A nanobody against an ArsR/SmtB family transcription factor

A phenylalanine on one of the target's helices offered a broad aromatic face to the binder, with two prolines and several arginines nearby. The target was an ArsR/SmtB family transcription factor from Alphaproteobacteria, and the binder was a nanobody. All structures and effects on binding here were computed, and none was tested experimentally.

Target sequence: MLNEAEILTVLTALSQETRLRIVRTLVSAFPEGIPAGRLARSVGRSPPTLTFHLRVLEQAGLVQSRREAQSIIYTAMPERLTSLGTGLMEGCCGGRPEFCSPGEPERDIHTVASVRCGTEAGS

Starting nanobody: QVQLVESGGGLVQAGGSLTLSCVASGRISSDYIVGWFRQAPGKEREFVAAILLSGGDTNYADSVKGRFTISRDDAKNTVYLQMNSLKPEETAVYYCAAVDEDSDGTHWLDWEYWGQGTQVTVSS

Predicted structure:
Amino acid sequence: MLNEAEILTVLTALSQETRLRIVRTLVSAFPEGIPAGRLARSVGRSPPTLTFHLRVLEQAGLVQSRREAQSIIYTAMPERLTSLGTGLMEGCCGGRPEFCSPGEPERDIHTVASVRCGTEAGS
Amino acid sequence: QVQLVESGGGLVQAGGSLTLSCVASGRISSDYIVGWFRQAPGKEREFVAAILLSGGDTNYADSVKGRFTISRDDAKNTVYLQMNSLKPEETAVYYCAAVDEDSDGTHWLDWEYWGQGTQVTVSS
């Protein structure tokens, strides 16, 4: 679970056009990742510009890198994004999880609602 | 075209502080990243710190994080590197560099503009 300072760090890292593009591109290539040069071309930025933004994203835990031969491969960290969403949705939308997940209606709504938001007897 | 001029280098005792300045002239705008690199004798040039002029986001090398601070004064077109708690191994020529954040094709592998460098010597 992300604390408030960690949430602010992740939000700050995502609050920039180039960094948002990087994250979306790397999420779409998960889990294989993308070599740095190809990522620069895909995002439309020079390598130094890309490197600047990747360092901000790495410090926020949103991406990681690994060396393969002579290439650096960047990979998204989707668990960090999931943790952000969980942290922002603390309180389960007032016990109404359907308001927080309108895009995926599931027929077994009682199971999903009970697991995610715990329908406490306090209503 | 951008020209970068560093100043503020010199001799300082270990544990001391020094502030470097990089004055930019020419067509520099808020969409540039300005950074500092250093090169010790016999070693490769290494990244120290950088700032995105739009928004002020910063980056630091792990070895200097918490001791060095990069900042800017837009009215003077100047980027500063405040170096505290200096160590003898930080003796190097320090270079200012700049790259357009929107650059997408001309300089794939390196920063576009470089200053001439300023010598920092940290004695023990």

Numbering runs sequentially along each chain, with no antibody scheme. At the start, the binder's CDR1 and CDR2 gathered around target Phe52, while CDR3 ran along the target from Arg45 to Thr49. Each variant was made from the running best and compared with it.

The first mutation, L52H, replaced a CDR2 leucine that packed against target Phe52. Following it, predicted binding was greatly reduced. The complex could not be modeled reliably, but a polar imidazole was probably a poor substitute for a hydrocarbon beside that ring.

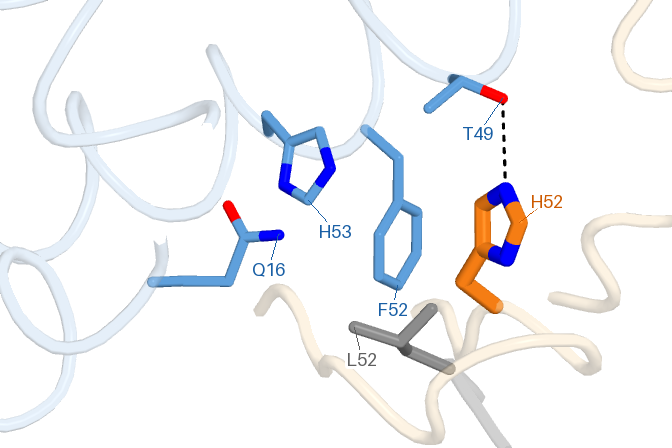
L52H near target Gln16, Thr49, Phe52 and His53, with the old side chain gray, the new one orange and the target's residues blue. Throughout, dashed lines are the polar contacts of just the one model drawn; the text counts only contacts that most of the models share.

L52M exchanged the same leucine on target Phe52 for methionine. The prediction was that this weakened binding. Again no dependable pose emerged. Since methionine is also hydrophobic, leucine's compact, branched shape may have mattered too.

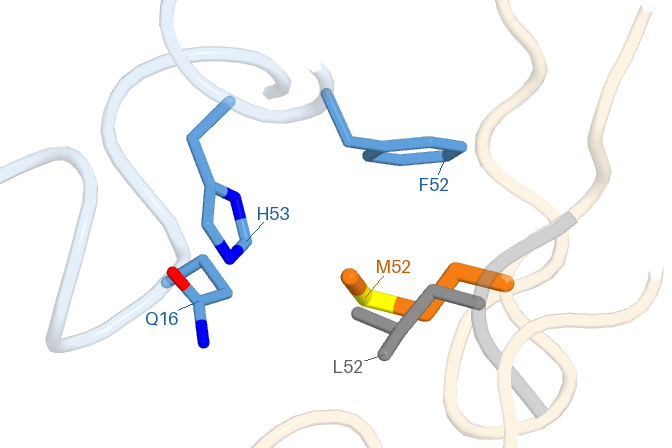
L52M near target Gln16, Phe52 and His53.

D57L+T58V altered CDR2, where Asp57 formed a salt bridge with target Arg19 and packed on Phe52, and Thr58 grazed target Phe52 and Val56. Set against the running best, the variant was far inferior in predicted binding. Its placement was uncertain. Leucine cannot form a salt bridge, a plausible cost, although neither mutation was tested alone.

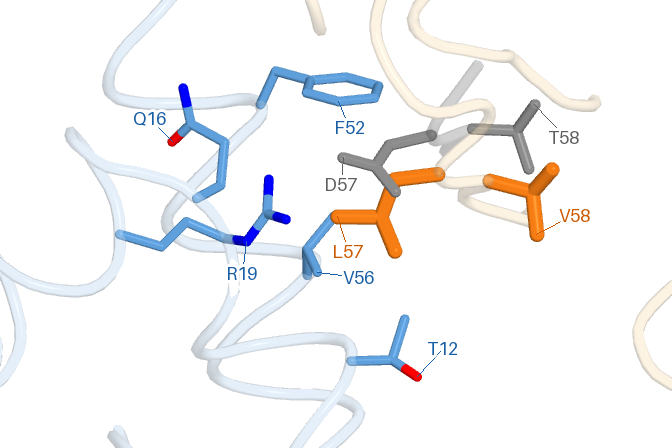
D57L+T58V near target Arg19, Phe52 and Val56.

D104E lengthened a CDR3 aspartate that brushed the target loop at Gly44, Arg45 and Ser46. It likely won on binding and became the running best. Glu104 only grazed target Ser46, and binder Trp108 stopped packing on target Pro47, so the contacts did not explain the gain.

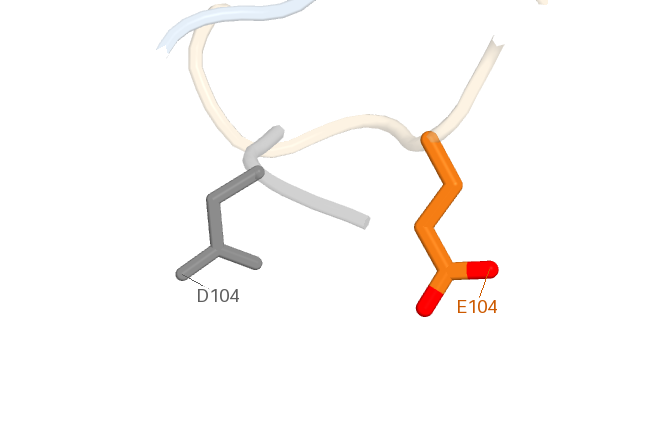
D104E, with the old binder laid onto the new pose and no target residue close enough to draw.

N59A shortened a CDR2 asparagine that hydrogen-bonded to the backbone of target Phe52 and packed on Phe52 and Arg55. It greatly improved predicted binding and was carried forward. Ala59 kept the packing, and the backbone of binder Thr58 gained a hydrogen bond to target Gln59, while binder Glu101 lost one to target Thr18. The smaller side chain may have let CDR2 settle against the helix, repaying the lost bonds.

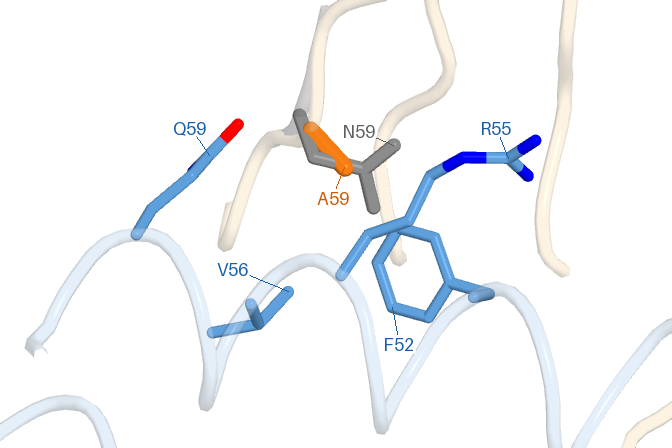
N59A near target Phe52, Arg55, Val56 and Gln59.

D100T changed a CDR3 aspartate that by then only skimmed target Thr49. Afterward, the binder was expected to hold on about as tightly as the running best, which was retained. The backbone of Thr100 hydrogen-bonded to target Thr49, but binder Asp102 lost its salt bridge to target Arg45, and the two changes perhaps canceled.

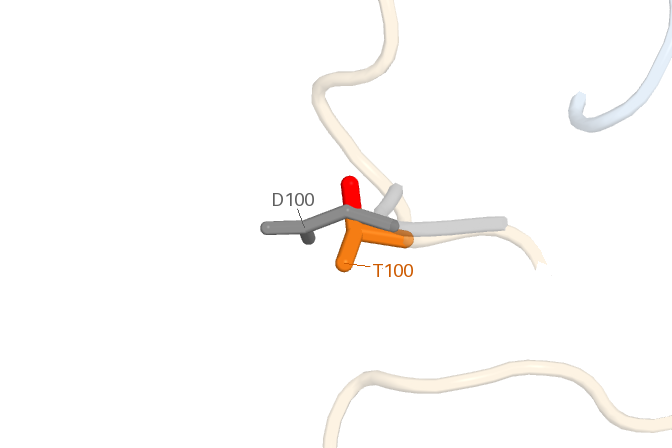
D100T, with no target residue close enough to draw.

D57W+W108Y replaced the aspartate paired with target Arg19 and a CDR3 tryptophan lightly touching target Pro47, Pro48 and Thr51. Following these mutations, predicted binding fell sharply. The model gave no trustworthy arrangement. A second variant lacking Asp57 had now fared badly, which suggested that its charge mattered, though each carried another mutation.

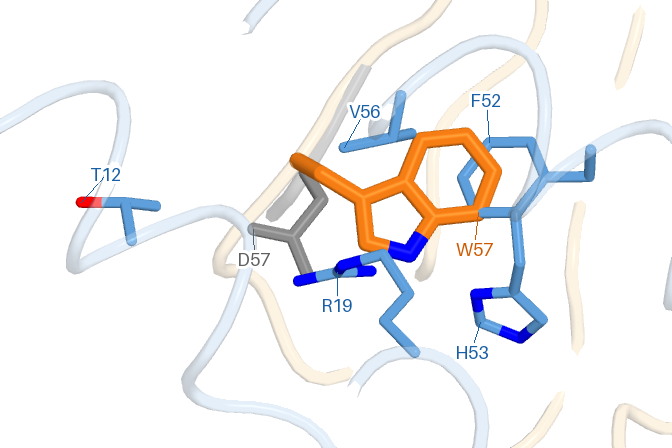
D57W near target Arg19, Phe52 and His53, with the variant laid onto the earlier design's pose.

E101S+E104N removed two acids from CDR3. Glu101 hydrogen-bonded to target His53 and, through a backbone contact, to Arg45, while Glu104 brushed target Ser46. The pair was predicted to weaken binding. Ser101 merely grazed target Arg45 and Thr49, Asn104 made no lasting contact, and binder Asp102 lost its salt bridge to Arg45. Serine was probably too short to reach glutamate's partners, but either mutation could have contributed.

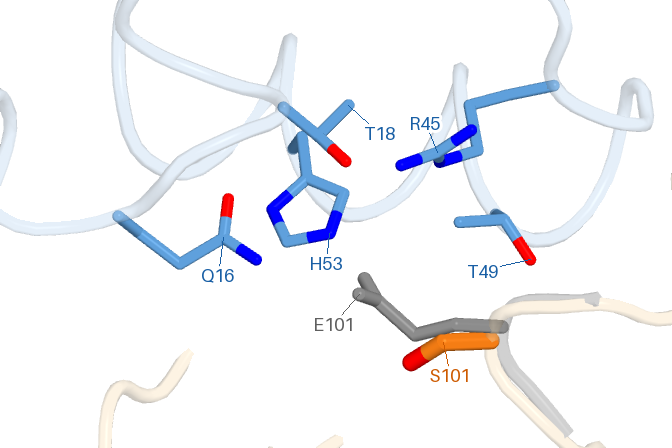
E101S near target Gln16, Thr18, Arg45, Thr49 and His53.

D110W placed a large ring where a CDR3 aspartate just reached target Pro48. Beside the running best, its computed binding was inferior. Trp110 touched the proline no more firmly. Binder Glu101 regained its bond to target Thr18, and binder Ser103 switched to a backbone-to-backbone bond with target Ser46. These shifts offered no clear reason for the loss.

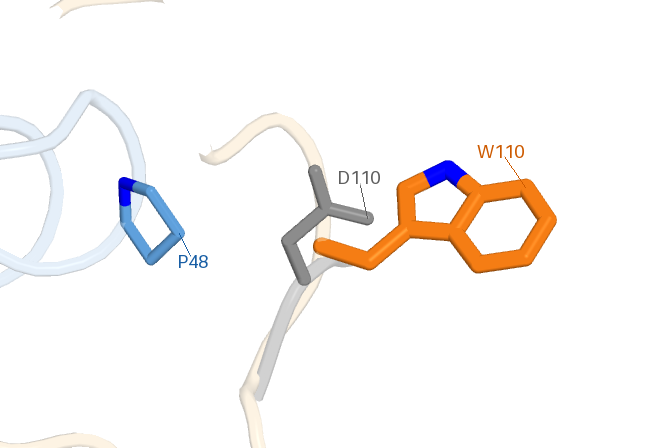
D110W near target Pro48.

I33V+S103N trimmed a CDR1 isoleucine packed on target Thr49 and Phe52, and replaced the CDR3 serine hydrogen-bonded to target Ser46. The variant likely lost on binding by a wide margin. No reliable complex was obtained. Valine may have left a gap beside Phe52, but this pair alone could not establish that.

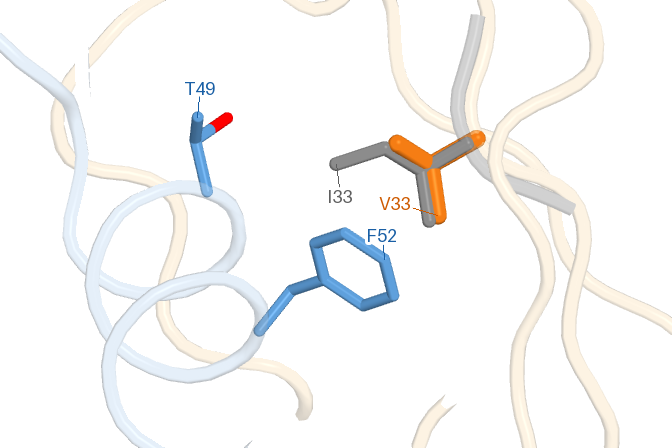
I33V near target Thr49 and Phe52, with the variant laid onto the earlier design's pose.

A50M enlarged a CDR2 alanine that rested against target Phe52. It severely impaired predicted binding. Met50 still packed on the ring, so the likely trouble was crowding in a space suited to a methyl group.

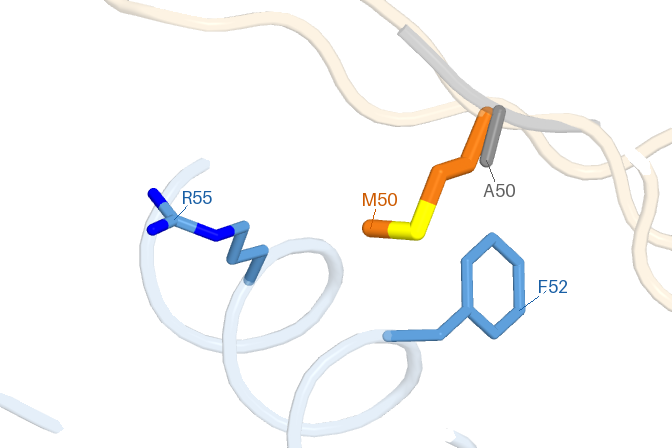
A50M near target Phe52 and Arg55.

E101L put a hydrocarbon in place of the glutamate bonded to target Arg45 and His53. With it, the modeled binder held on far more loosely than the running best. Leu101 only brushed target Gln16, Arg45, Thr49 and His53, and binder Ser103 lost its bond to target Ser46. Taken with the serine variant, this suggested that the polar patch needed both reach and a hydrogen-bond acceptor, probably a charged one.

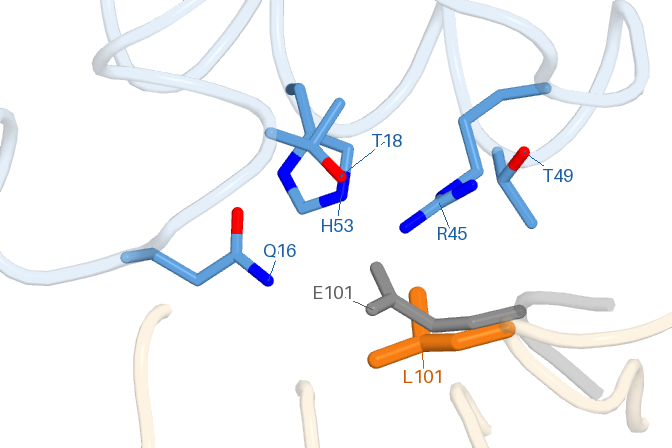
E101L near target Gln16, Thr18, Arg45, Thr49 and His53.

I33M replaced the isoleucine lying on target Thr49 and Phe52. Following it, predicted binding was reduced. Met33 packed on target Pro48 and Phe52 instead. Binder Asp57 gained packing on Phe52 and Glu101 a backbone bond to Thr49, but Glu101 lost target His53, and binder Thr58 and Tyr60 lost their backbone bonds to target Gln59. The longer chain may have nudged the whole interface out of register.

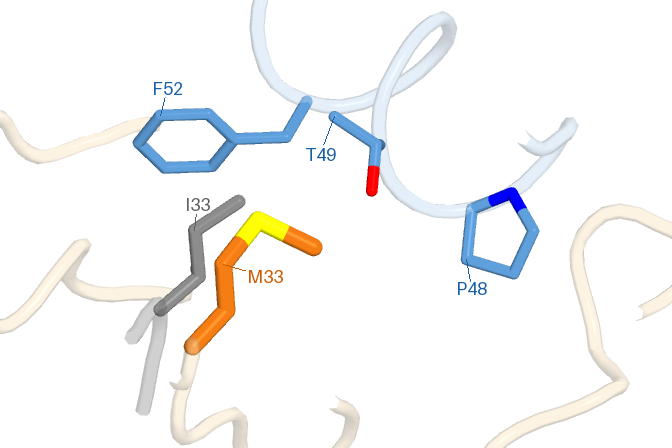
I33M near target Pro48, Thr49 and Phe52.

G105D+L109D added two acids to CDR3, where Gly105 skimmed target Ser46 and Pro47 and Leu109 had no consistent contact. The pair was predicted to strengthen binding and became the running best. Asp105 remained peripheral, while Asp109 packed on target Pro47. Binder Thr106 gained packing on target Ala40, Glu101 recovered its bond to target Thr18, and Ser103 switched to backbone pairing with target Ser46, although binder Asp102 lost its salt bridge to Arg45. The loop appeared to have reseated, and neither mutation could be credited separately.

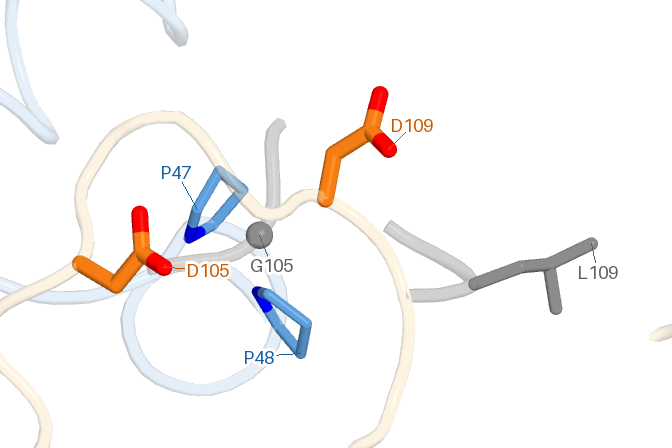
G105D+L109D near target Pro47 and Pro48, with the old binder laid onto the new pose.

S103N, now alone, replaced the serine whose backbone paired with that of target Ser46. Its predicted binding was indistinguishable from that of the running best, which stayed. Asn103 kept the bond and packed on Ser46, while at target Arg45 binder Glu104 gained a salt bridge and Thr106 lost its packing. This tolerance pointed toward I33V as the earlier liability, though CDR3 had changed since.

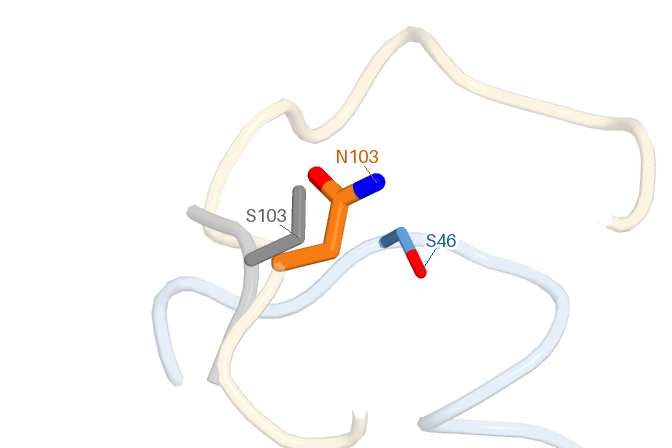
S103N near target Ser46.

D109S shortened the aspartate packed on target Pro47. It likely tied on binding and was not adopted. Ser109 made the same contact, so a negative charge seemed unnecessary there.

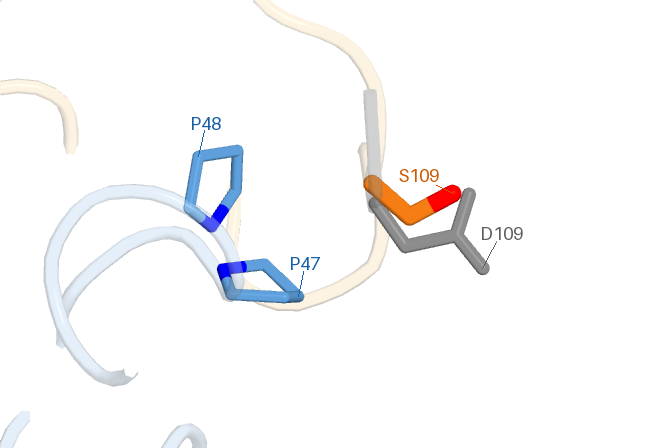
D109S near target Pro47 and Pro48.

S103L tried a hydrophobic residue at the position paired with target Ser46. It did not appreciably move predicted binding, and the running best stood. Leu103 reproduced the contacts of asparagine, including the exchange at target Arg45. Because the hydrogen bond joined two backbones, the side chain was apparently free to vary.

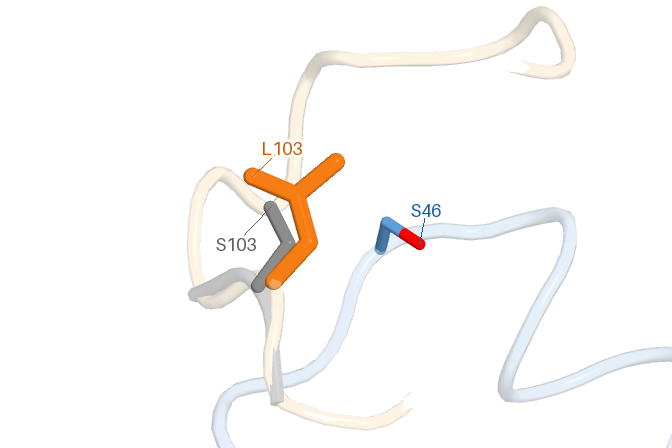
S103L near target Ser46.

The best design overall carried N59A+D104E+G105D+L109D. Its interface was modeled with confidence, and it was predicted to bind far better than the starting nanobody.

Final nanobody: QVQLVESGGGLVQAGGSLTLSCVASGRISSDYIVGWFRQAPGKEREFVAAILLSGGDTAYADSVKGRFTISRDDAKNTVYLQMNSLKPEETAVYYCAAVDEDSEDTHWDDWEYWGQGTQVTVSS

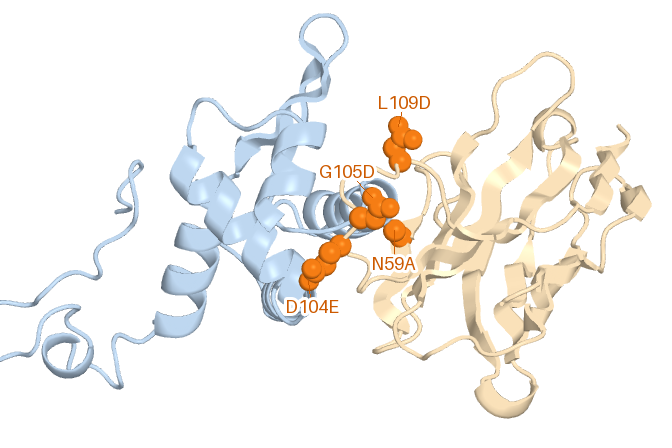
The whole final complex, with the target pale blue, the binder pale orange and side chains that differ from the start as orange spheres.

The predictions favored a closely fitted hydrophobic surround for target Phe52, with branched Ile33 and Leu52 and small Ala50 and Ala59 on the binder. Methionine at 33, 50 or 52 and histidine at 52 were choices to avoid. They also favored keeping binder Glu101, a long acid reaching target Gln16, Thr18, Arg45 and His53, and probably Asp57 opposite target Arg19, although that position was never changed alone.

Along the target's Ser46 and neighboring prolines, the predictions were more permissive. Binder position 103 mainly supplied its backbone, a small polar residue sufficed at 109, and tryptophan at 110 was unfavorable. Overall, the models preferred a snug fit around the aromatic ring and carboxylates facing the arginines, with no reward for bulk alone.